Interviewer: The target is 8-oxo-dGTP diphosphatase from Planctomycetaceae, and the binder is a nanobody directed at a patch of its strands and loops.

The target sequence: MNPSLQEPRFKKIGVALVIAWGHVIVGQRQPGQSFAGLAEFPGGKVESGEDFAAAACRECLEETGLAVAAERLLDAWQSIRVADDGIEEIFRIEFWQCRPVSLSNNLLESSLLESSLLTSSLAGAFHWVPIADLAQLKFPSANTKIIELLLSRNFSQSEEPHHGS

The starting nanobody: QVQLQESGGGLVQPGGSLRLSCAASGRTISTYAMSWFRQAPGKEREFVAVAYGLVGSTFYADSVQGRFTVSRDDAKNTVYLQMNSLKPEDTAVYYCAIADERDYSDDYQYWGQGTQVTVSA

Computed backbone of the complex, before any changes:
């Protein structure tokens, strides 16, 4: 192989941490996927012409049916390795905090929005889980740091989301 | 480089049992997910079961839940599939596959050559 022609393989994943009312959206990885049976967050591959935040929101809509807006990057995970064929594989996950976008006029008040979100049906075996309950779920090891962050004081208090704090 | 070798396949009557083994060589498997897949003639390969090393849990396809048990012996670098109450539908080539749990990856990195299981009267 001519080394001057080798380019690394990039795999970029955007993950949506959809957080509201002390809850986060979680699903279960399906049979046949890597990490089958483990818990997961909505997310997927970054497409051409799209950044990680856009990918997280698009994948969340596709997988759960819920429209969300990305607010901030909470963490990133990266690994670099050389595959058996000598080509570098660079793998990056970005974990974006996202919030639901209102879908109905009758959800204009905070208490009505919270009730609607917690009782709503999500697609793809995704559901709302109290953030404190994440400690009882098993996730792929790449999620260890973000799970610890979500369980920290800033997220683990099960209070209404509020502006500015 | 890792190599995987399945064994323990064979012919068995409906209701019978078999125990498959998958021995890994080339590196230790303690941080790898160890999975079983199967493929019947003319069908797509399908997931059967997985045993996680780091996470420490197991997970099964619905079609085998309660009848199959996956286990691992990390000291022997081996994963097992105990198959009980076998049915003709379980007839397939069974493959062992592994993926490193420390790397977030969509794919299993190493596959065995398979062992035939045939369930017939």
């Amino acid at each position: 192989m001519n080394p001057s022609l080798q380019e690394p393989r990039f795999k970029k994943i955007g993950v949506a941490l959809v957080i509201a009312w002390g809850h986060v959206i979680v699903g279960q990885r399906q049979p046949g996927q890597s990490f089958a049976g483990l818990a997961e967050f909505p997310g997927g591959k970054v497409e051409s012409g799209e950044d990680f935040a856009a990918a997280a929101c698009r994948e969340c809509l596709e997988e759960t049916g819920l429209a969300v807006a990305a607010e901030r990057l909470l963490d990133a995970w990266q690994s670099i390795r050389v595959a058996d064929d000598g080509i570098e594989e660079i793998f990056r996950i970005e974990f974006w905090q996202c919030r639901p976008v209102s879908l109905s006029n009758n959800l204009l008040e905070s208490s009505l929005l919270e009730s609607s979100l917690l009782t709503s049906s999500l697609a793809g075996a995704f559901h709302w889980v109290p953030i404190a309950d994440l400690a009882q779920l098993k996730f792929p090891s790449a999620n260890t740091k973000i799970i610890e962050l979500l369980l920290s004081r800033n997220f683990s208090q099960s209070e209404e989301p509020h502006h500015g704090s | 480089q890792v190599q995987l070798q399945e064994s323990g396949g064979g012919l068995v009557q409906p209701g019978g049992s078999l125990r498959l083994s998958c021995a890994a060589s080339g590196r230790t498997i303690s941080t790898y997910a160890m999975s079983w897949f199967r493929q019947a003639p003319g069908k797509e390969r399908e997931f059967v079961a997985v045993a996680y090393g780091l996470v420490g849990s197991t997970f099964y396809a619905d079609s085998v839940q309660g009848r199959f048990t996956v286990s691992r012996d990390d000291a022997k670098n081996t994963v097992y599939l105990q198959m009980n109450s076998l049915k003709p539908e379980d007839t397939a080539v069974y493959y062992c596959a592994i993926a490193d749990e420390r790397d977030y990856s969509d794919d299993y990195q190493y596959w065995g050559q398979g062992t035939q299981v045939t369930v017939s009267a």

How do they meet?

Designer: All structures and binding outcomes here are computed predictions, not experimental measurements. Numbering runs sequentially along each chain, without an antibody scheme. The nanobody's framework Phe47 and CDR2 residues Tyr52 and Phe59 cover the target's stretch from Pro31 to Leu38. CDR3 reaches toward the target's Trp77, Arg81 and Ser141.

Interviewer: From here on, mutated residues are the nanobody's, and their partners are the target's. What about Tyr104Trp/Asp107Lys/Tyr108Leu, in CDR3?

Designer: Tyr104 rests against Trp77, Ile93, Pro140 and Ala142, while Asp107 and Tyr108 graze Ser34. This candidate is predicted to bind far worse. Trp104 reaches more surface, and Lys107 pairs with Glu89 but sits near Arg81. Charge repulsion may contribute, although no mutation is isolated.

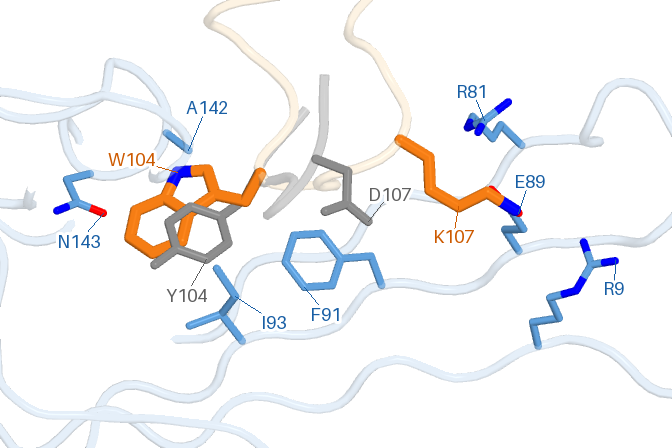
Tyr104Trp/Asp107Lys near Arg81, Glu89 and Phe91, with old side chains gray, new ones orange and target residues blue. In every panel, a dashed line is a polar contact in that particular model; the text goes by what most predictions agree on, which may be fewer bonds.

Interviewer: What happens with Val50Ile/Phe59Ser/Asp106Thr?

Designer: In CDR2, Val50 brushes Ala36, and Phe59 covers Pro31, Ala36 and Gly37. In CDR3, Asp106 has a backbone hydrogen bond to Ser34. The result is a large predicted loss, with no reliable placement on the target. Removing the aromatic cover at 59 is a plausible cause.

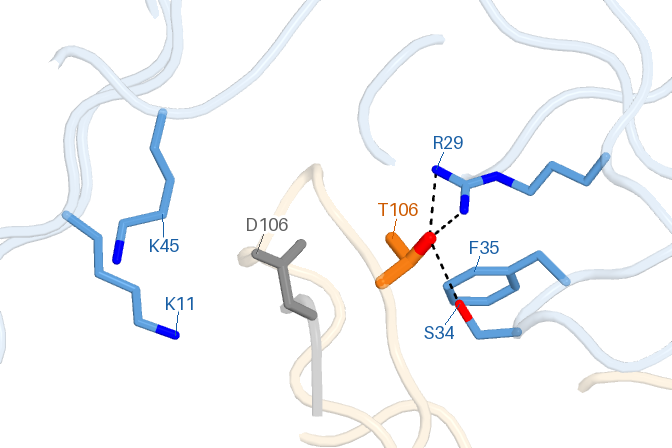
Asp106Thr beside the target's Ser34 and Phe35.

Interviewer: And Ser57Thr/Tyr104Pro/Ser105Asp?

Designer: Ser57 in CDR2 skims Leu38 and Lys138, Tyr104 occupies the patch by Trp77, and Ser105 has a backbone hydrogen bond to Ser34. The combination is predicted to be beneficial and becomes the working design. Thr57 still skims Leu38, Pro104 meets Trp77, Phe91 and Ile93, and Asp105 forms salt bridges with Lys11 and Lys45. Charge pairing and a proline-stiffened loop may outweigh the loss of the nanobody's backbone bond from Glu101 to Ser141.

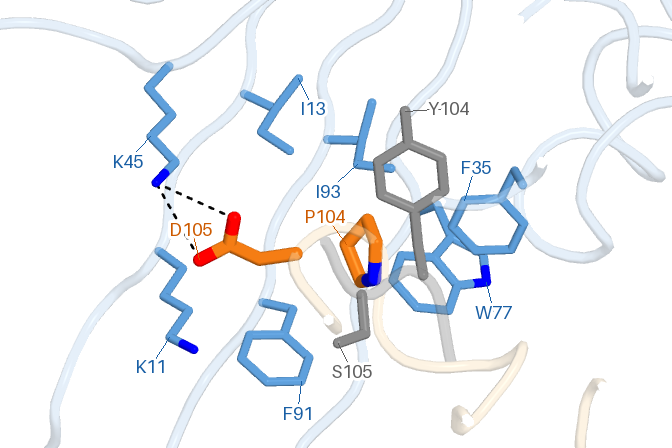
Tyr104Pro/Ser105Asp with the target's Lys11, Lys45, Trp77 and Phe91.

Interviewer: From that design, how does Asp100Asn/Glu101Gln/Pro104Tyr fare?

Designer: Within CDR3, Asp100 forms a salt bridge with Arg81, Glu101 lies against Phe35, and Pro104 sits on the hydrophobic patch. Binding is predicted to be much worse. No dependable arrangement emerges, so I can only suspect the lost charges or altered loop shape.

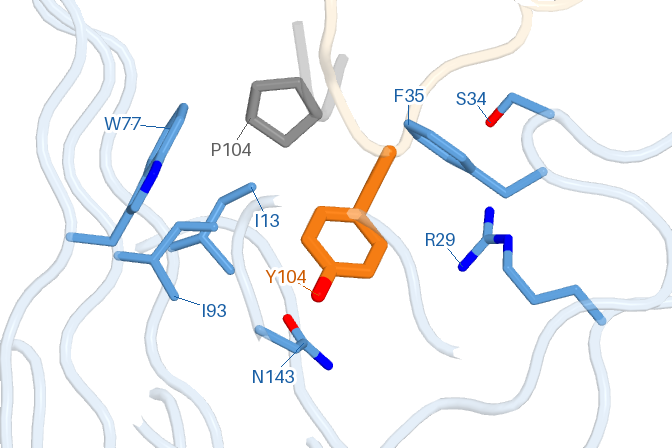
Pro104Tyr laid onto the earlier design's pose, near the target's Phe35, Trp77 and Ile93.

Interviewer: What of Tyr52Phe/Val55Thr/Thr57Ser, in CDR2?

Designer: Tyr52 contacts Phe35 and Leu38 and hydrogen-bonds to the backbone of Ala36. Val55 meets Leu38, Lys138 and Pro140, while Thr57 grazes Leu38. These mutations are predicted to be strongly deleterious, leaving the complex uncertain. Phenylalanine lacks tyrosine's hydroxyl, and threonine puts a polar group into a greasy contact; either could matter.

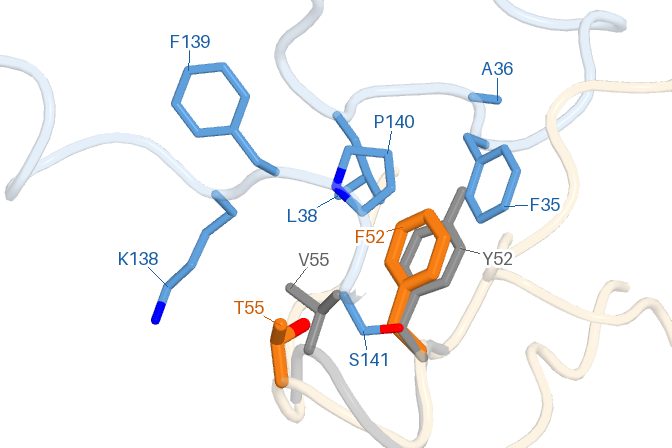
Tyr52Phe/Val55Thr laid onto the earlier design's pose, by the target's Ala36, Leu38 and Pro140.

Interviewer: How about Thr57Ile/Pro104Tyr/Asp105Ser?

Designer: Thr57 is at the edge of Leu38, Pro104 touches Trp77, Phe91 and Ile93, and Asp105 pairs with Lys11 and Lys45. The candidate is predicted to bind worse. Ile57 now rests on Leu38 and Lys138, and Tyr104 reaches further, but Ser105 merely contacts Phe91. The extra packing apparently cannot replace the salt bridges, the proline, or both.

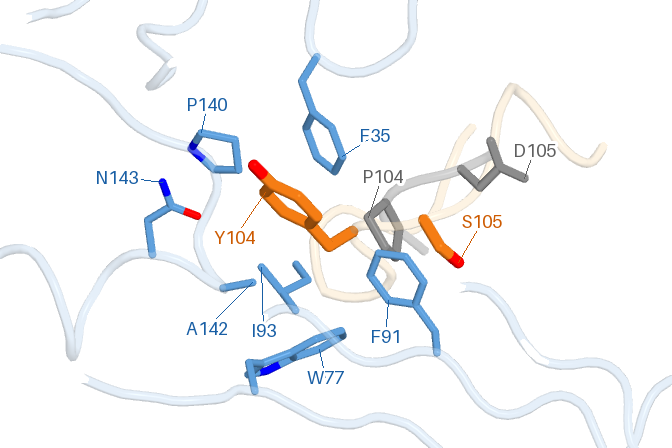
Pro104Tyr/Asp105Ser with the target's Trp77, Phe91 and Ile93.

Interviewer: What does Leu54Phe/Asp100Arg/Arg102Gly do?

Designer: Leu54 in CDR2 leans on Ser141, Asp100 pairs with Arg81, and Arg102 lightly touches Trp77, Ser79 and Phe91. There is a large predicted loss. Phe54 keeps the Ser141 contact, but Arg100 now lies against Arg81, probably turning attraction into repulsion. Gly102 makes only faint contacts and may loosen the loop.

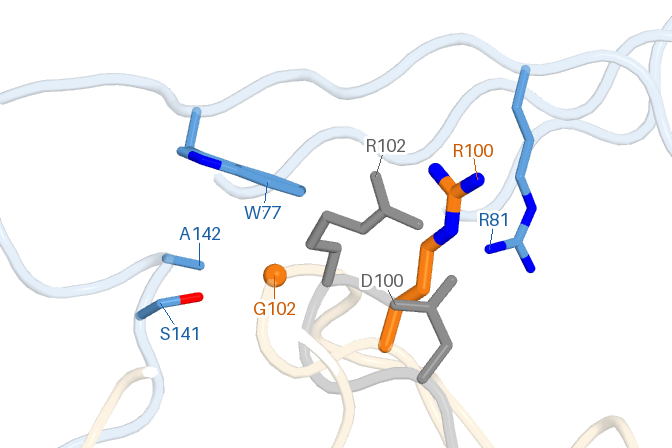
Asp100Arg/Arg102Gly near the target's Trp77, Arg81 and Ser141.

Interviewer: And Tyr52Trp/Val55Pro/Asp103Asn?

Designer: Tyr52 and Val55 share Leu38, while Asp103 forms a salt bridge with Arg81 and touches Phe91. Predicted binding is far worse, and the nanobody has no trustworthy position. A bulkier ring and proline's backbone restriction might distort CDR2.

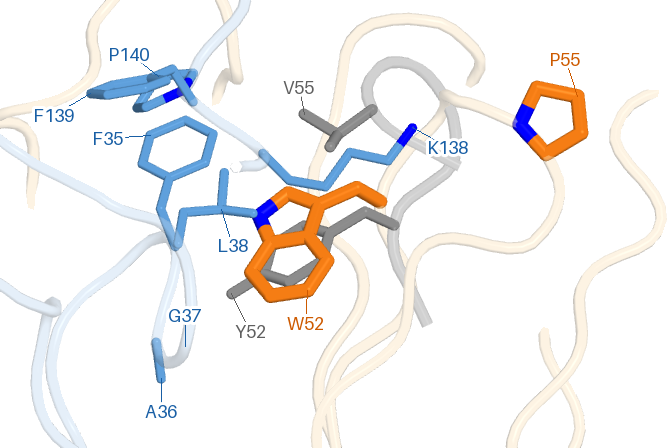
Tyr52Trp/Val55Pro beside the target's Phe35, Leu38 and Lys138.

Interviewer: What about Tyr52Trp/Asp105Gly/Tyr110Phe?

Designer: Tyr52 bonds to the Ala36 backbone, Asp105 engages the lysines, and Tyr110 in CDR3 just reaches Asp84. This set is predicted to be strongly deleterious, with no settled complex. Every replacement of Tyr52 has accompanied a loss, though removing the charge at 105 could also explain this one.

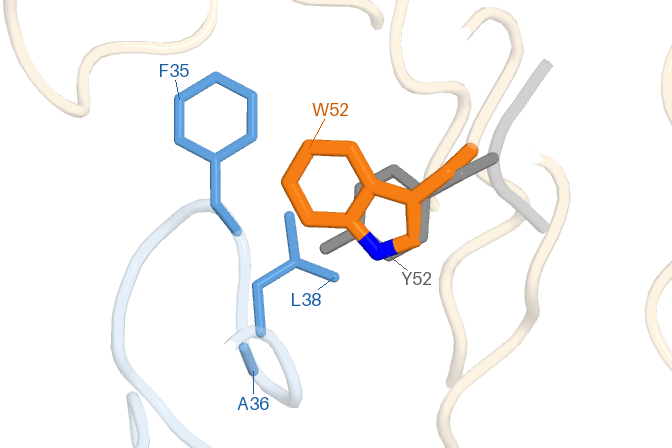
Tyr52Trp with the target's Phe35, Ala36 and Leu38.

Interviewer: How does Phe59Leu/Pro104Leu/Asp105Ser compare?

Designer: Phe59 covers Pro31, Ala36 and Gly37, Pro104 sits by Phe91, and Asp105 holds its salt bridges. The predicted loss is large. The geometry is too uncertain to read, but the mutations may weaken the CDR2 and CDR3 footholds together.

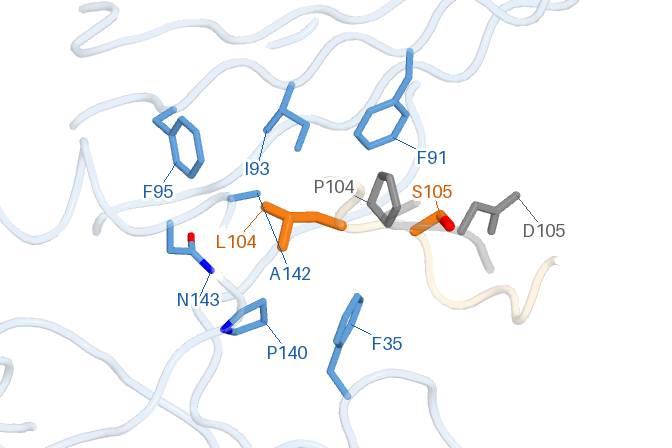
Pro104Leu/Asp105Ser near the target's Phe35, Phe91 and Ile93.

Interviewer: And Phe59Trp/Glu101Val/Gln109Ile?

Designer: Phe59 lies over Ala36 and its neighbours, Glu101 touches Phe35, and Gln109 in CDR3 has no lasting partner. The candidate is predicted to bind much worse and cannot be placed reliably. Smaller and larger replacements at 59 have now appeared in losses, hinting at a close fit for phenylalanine.

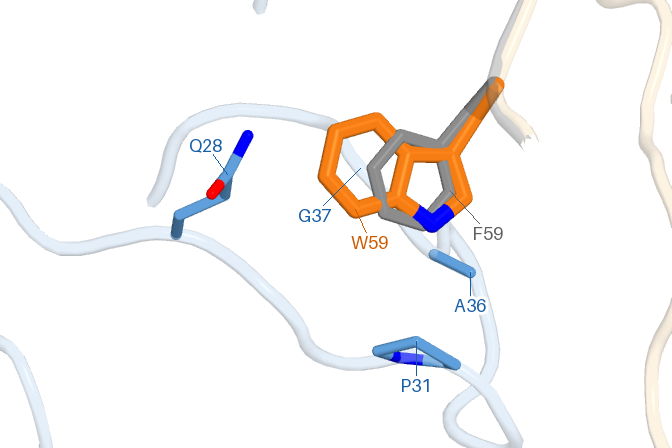
Phe59Trp laid onto the earlier design's pose, by the target's Pro31, Ala36 and Gly37.

Interviewer: What comes of Arg102Ser/Pro104Val/Gln109Glu?

Designer: Arg102 grazes the Trp77 area, Pro104 contacts Trp77, Phe91 and Ile93, and Gln109 is free of the target. The outcome is a large predicted loss. Yet Ser102 meets Trp77, Val104 meets Ile13 and Phe91, and Glu109 gains a salt bridge with Arg81. These contacts do not explain the result, though losing proline's rigidity might.

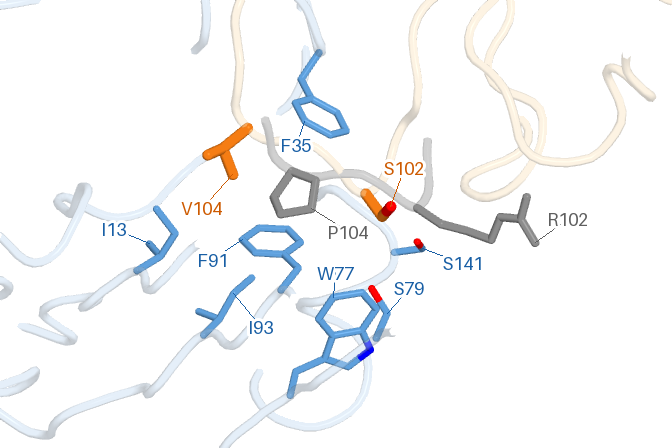
Arg102Ser/Pro104Val with the target's Ile13, Trp77 and Phe91.

Interviewer: What about Val55Ser/Glu101Phe/Asp103Phe?

Designer: Val55 nestles against Leu38, Lys138 and Pro140, Glu101 touches Phe35, and Asp103 pairs with Arg81. Together the mutations are predicted to be highly deleterious. Phe101 contacts Phe35 and Ser141, and Phe103 spreads along the strand from Trp77 to Arg81. However, the nanobody shifts, Ser55 disengages, and its Asp105 loses Lys45. The rings may gain surface at the expense of the overall fit.

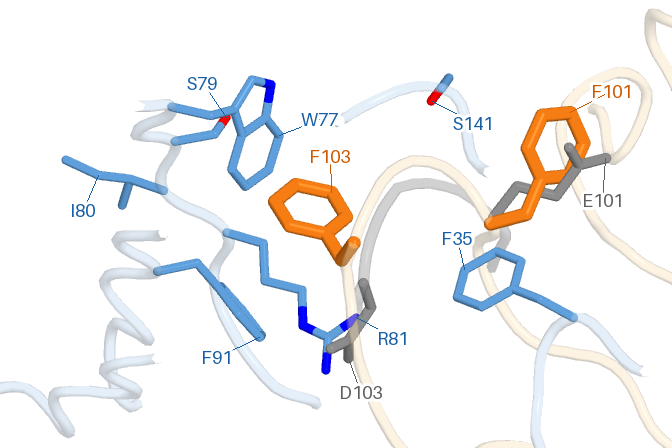
Glu101Phe/Asp103Phe among the target's Phe35, Trp77, Arg81 and Ser141.

Interviewer: How does Ala99Val/Arg102Leu/Asp103Ser fare?

Designer: Ala99 in CDR3 has no regular partner, Arg102 skims Trp77, Ser79 and Phe91, and Asp103 engages Arg81 and Phe91. This candidate is predicted to bind better and becomes the working design. Val99 meets Ser34, and Leu102 rests on Trp77 with a backbone hydrogen bond to Ser79. Ser103 hydrogen-bonds to Lys11 while touching Arg81. The nanobody's Asp105 and Tyr108 also engage Ser34, although Asp105 loses Lys45. Closer packing and hydrogen bonding seem to outweigh the lost salt bridges, but no single mutation can take the credit.

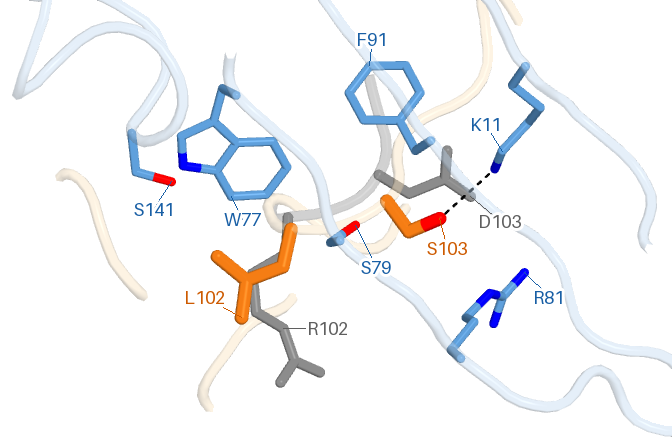
Arg102Leu/Asp103Ser with the target's Lys11, Trp77, Ser79 and Arg81.

Interviewer: On that background, what does Glu101Leu/Ser103Asn/Asp106Tyr do?

Designer: Glu101 lies against Phe35, Ser103 bonds to Lys11, and Asp106 holds Ser34 through backbone hydrogen bonding. A large loss is predicted, with no convincing bound arrangement. Larger side chains at 103 and 106 may crowd these close polar contacts.

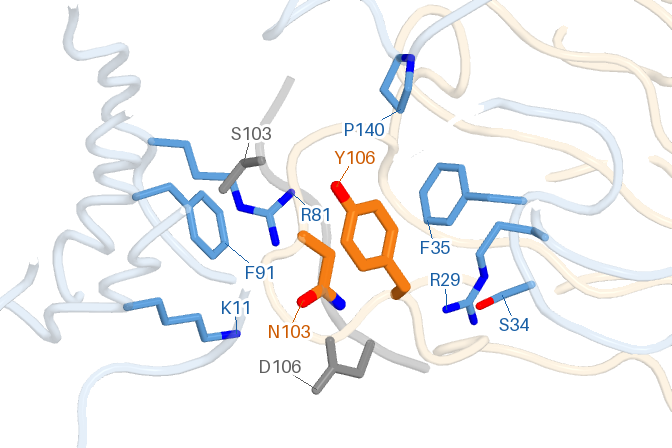
Ser103Asn/Asp106Tyr near the target's Lys11, Ser34 and Arg81.

Interviewer: And Tyr32Asp/Asp100Tyr/Tyr110Asn?

Designer: In this working design, Tyr32 in CDR1 and Asp100 only brush Arg81, while Tyr110 hydrogen-bonds to Asp84. The set is predicted to be deleterious. Asp32 and Asn110 find no stable partner, and Tyr100 only grazes Phe35 and Arg81. The nanobody's Arg27 also loses its salt bridge with Asp84. Releasing Asp84 may cost more than new contacts at Gln33 and Phe35 return.

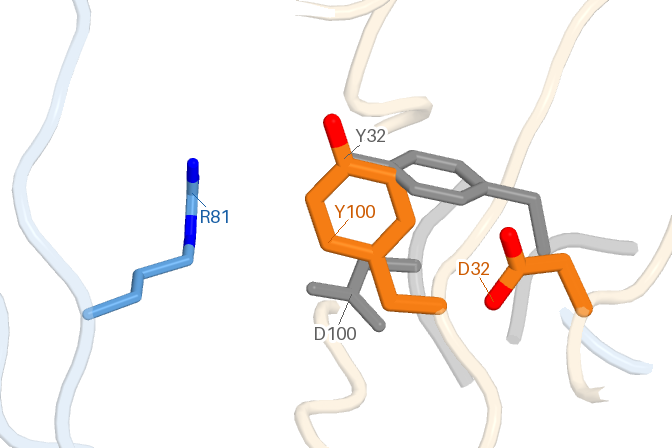
Tyr32Asp/Asp100Tyr beside the target's Arg81.

Interviewer: What happens with Leu54Phe/Glu101Arg/Leu102Ile?

Designer: Leu54 touches Ser141, Glu101 touches Phe35, and Leu102 engages Trp77 and Ser79. The candidate is predicted to bind far worse. Its placement is unresolved, so contacts offer no explanation, though added positive charge might suit this lysine- and arginine-bearing site poorly.

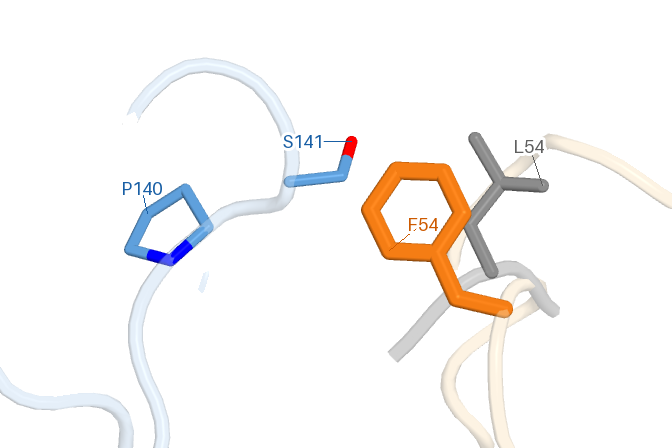
Leu54Phe laid onto the earlier design's pose, near the target's Pro140 and Ser141.

Interviewer: Which design is best overall?

Designer: The one carrying Ser57Thr/Ala99Val/Arg102Leu/Asp103Ser/Tyr104Pro/Ser105Asp. It is predicted to bind far better than the start, with a confidently modelled interface.

Its sequence: QVQLQESGGGLVQPGGSLRLSCAASGRTISTYAMSWFRQAPGKEREFVAVAYGLVGTTFYADSVQGRFTVSRDDAKNTVYLQMNSLKPEDTAVYYCAIVDELSPDDDYQYWGQGTQVTVSA

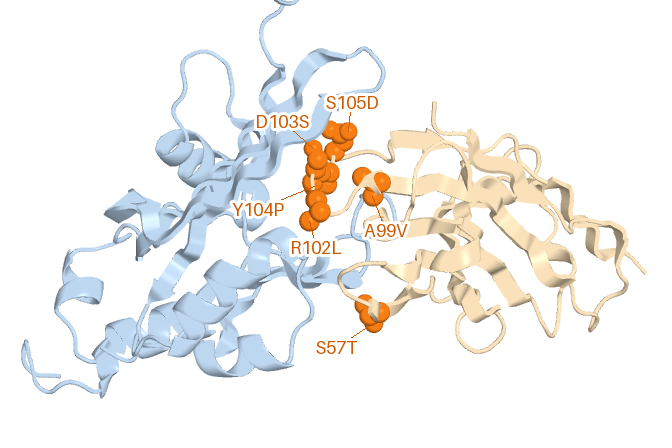
The whole final complex, with the target pale blue, the binder pale orange and side chains that differ from the start as orange spheres.

Interviewer: What does this target want from a binder?

Designer: The predictions favor aromatic cover from the nanobody's Phe47, Tyr52 and Phe59 around the target's Ala36, with the tyrosine hydroxyl available to the target backbone. They also favor aliphatic Leu54 and Val55 against Ser141, Leu38 and Pro140.

In CDR3, they favor Val99 against Ser34, Glu101 against Phe35, Leu102 on Trp77 and a compact Pro104 by Phe35 and Phe91. A small polar Ser103 and acidic Asp105 suit Lys11, while Asp106 bonds to Ser34. At the edge, the nanobody's Arg27 and Tyr110 hold Asp84.

They disfavor new positive charge near Arg81, bulky rings at 103, 104 or 106, removing the acid at 105, and reshaping the CDR2 contacts. Because the mutations come in groups, each preference is an inference, and added contacts alone do not ensure a predicted gain.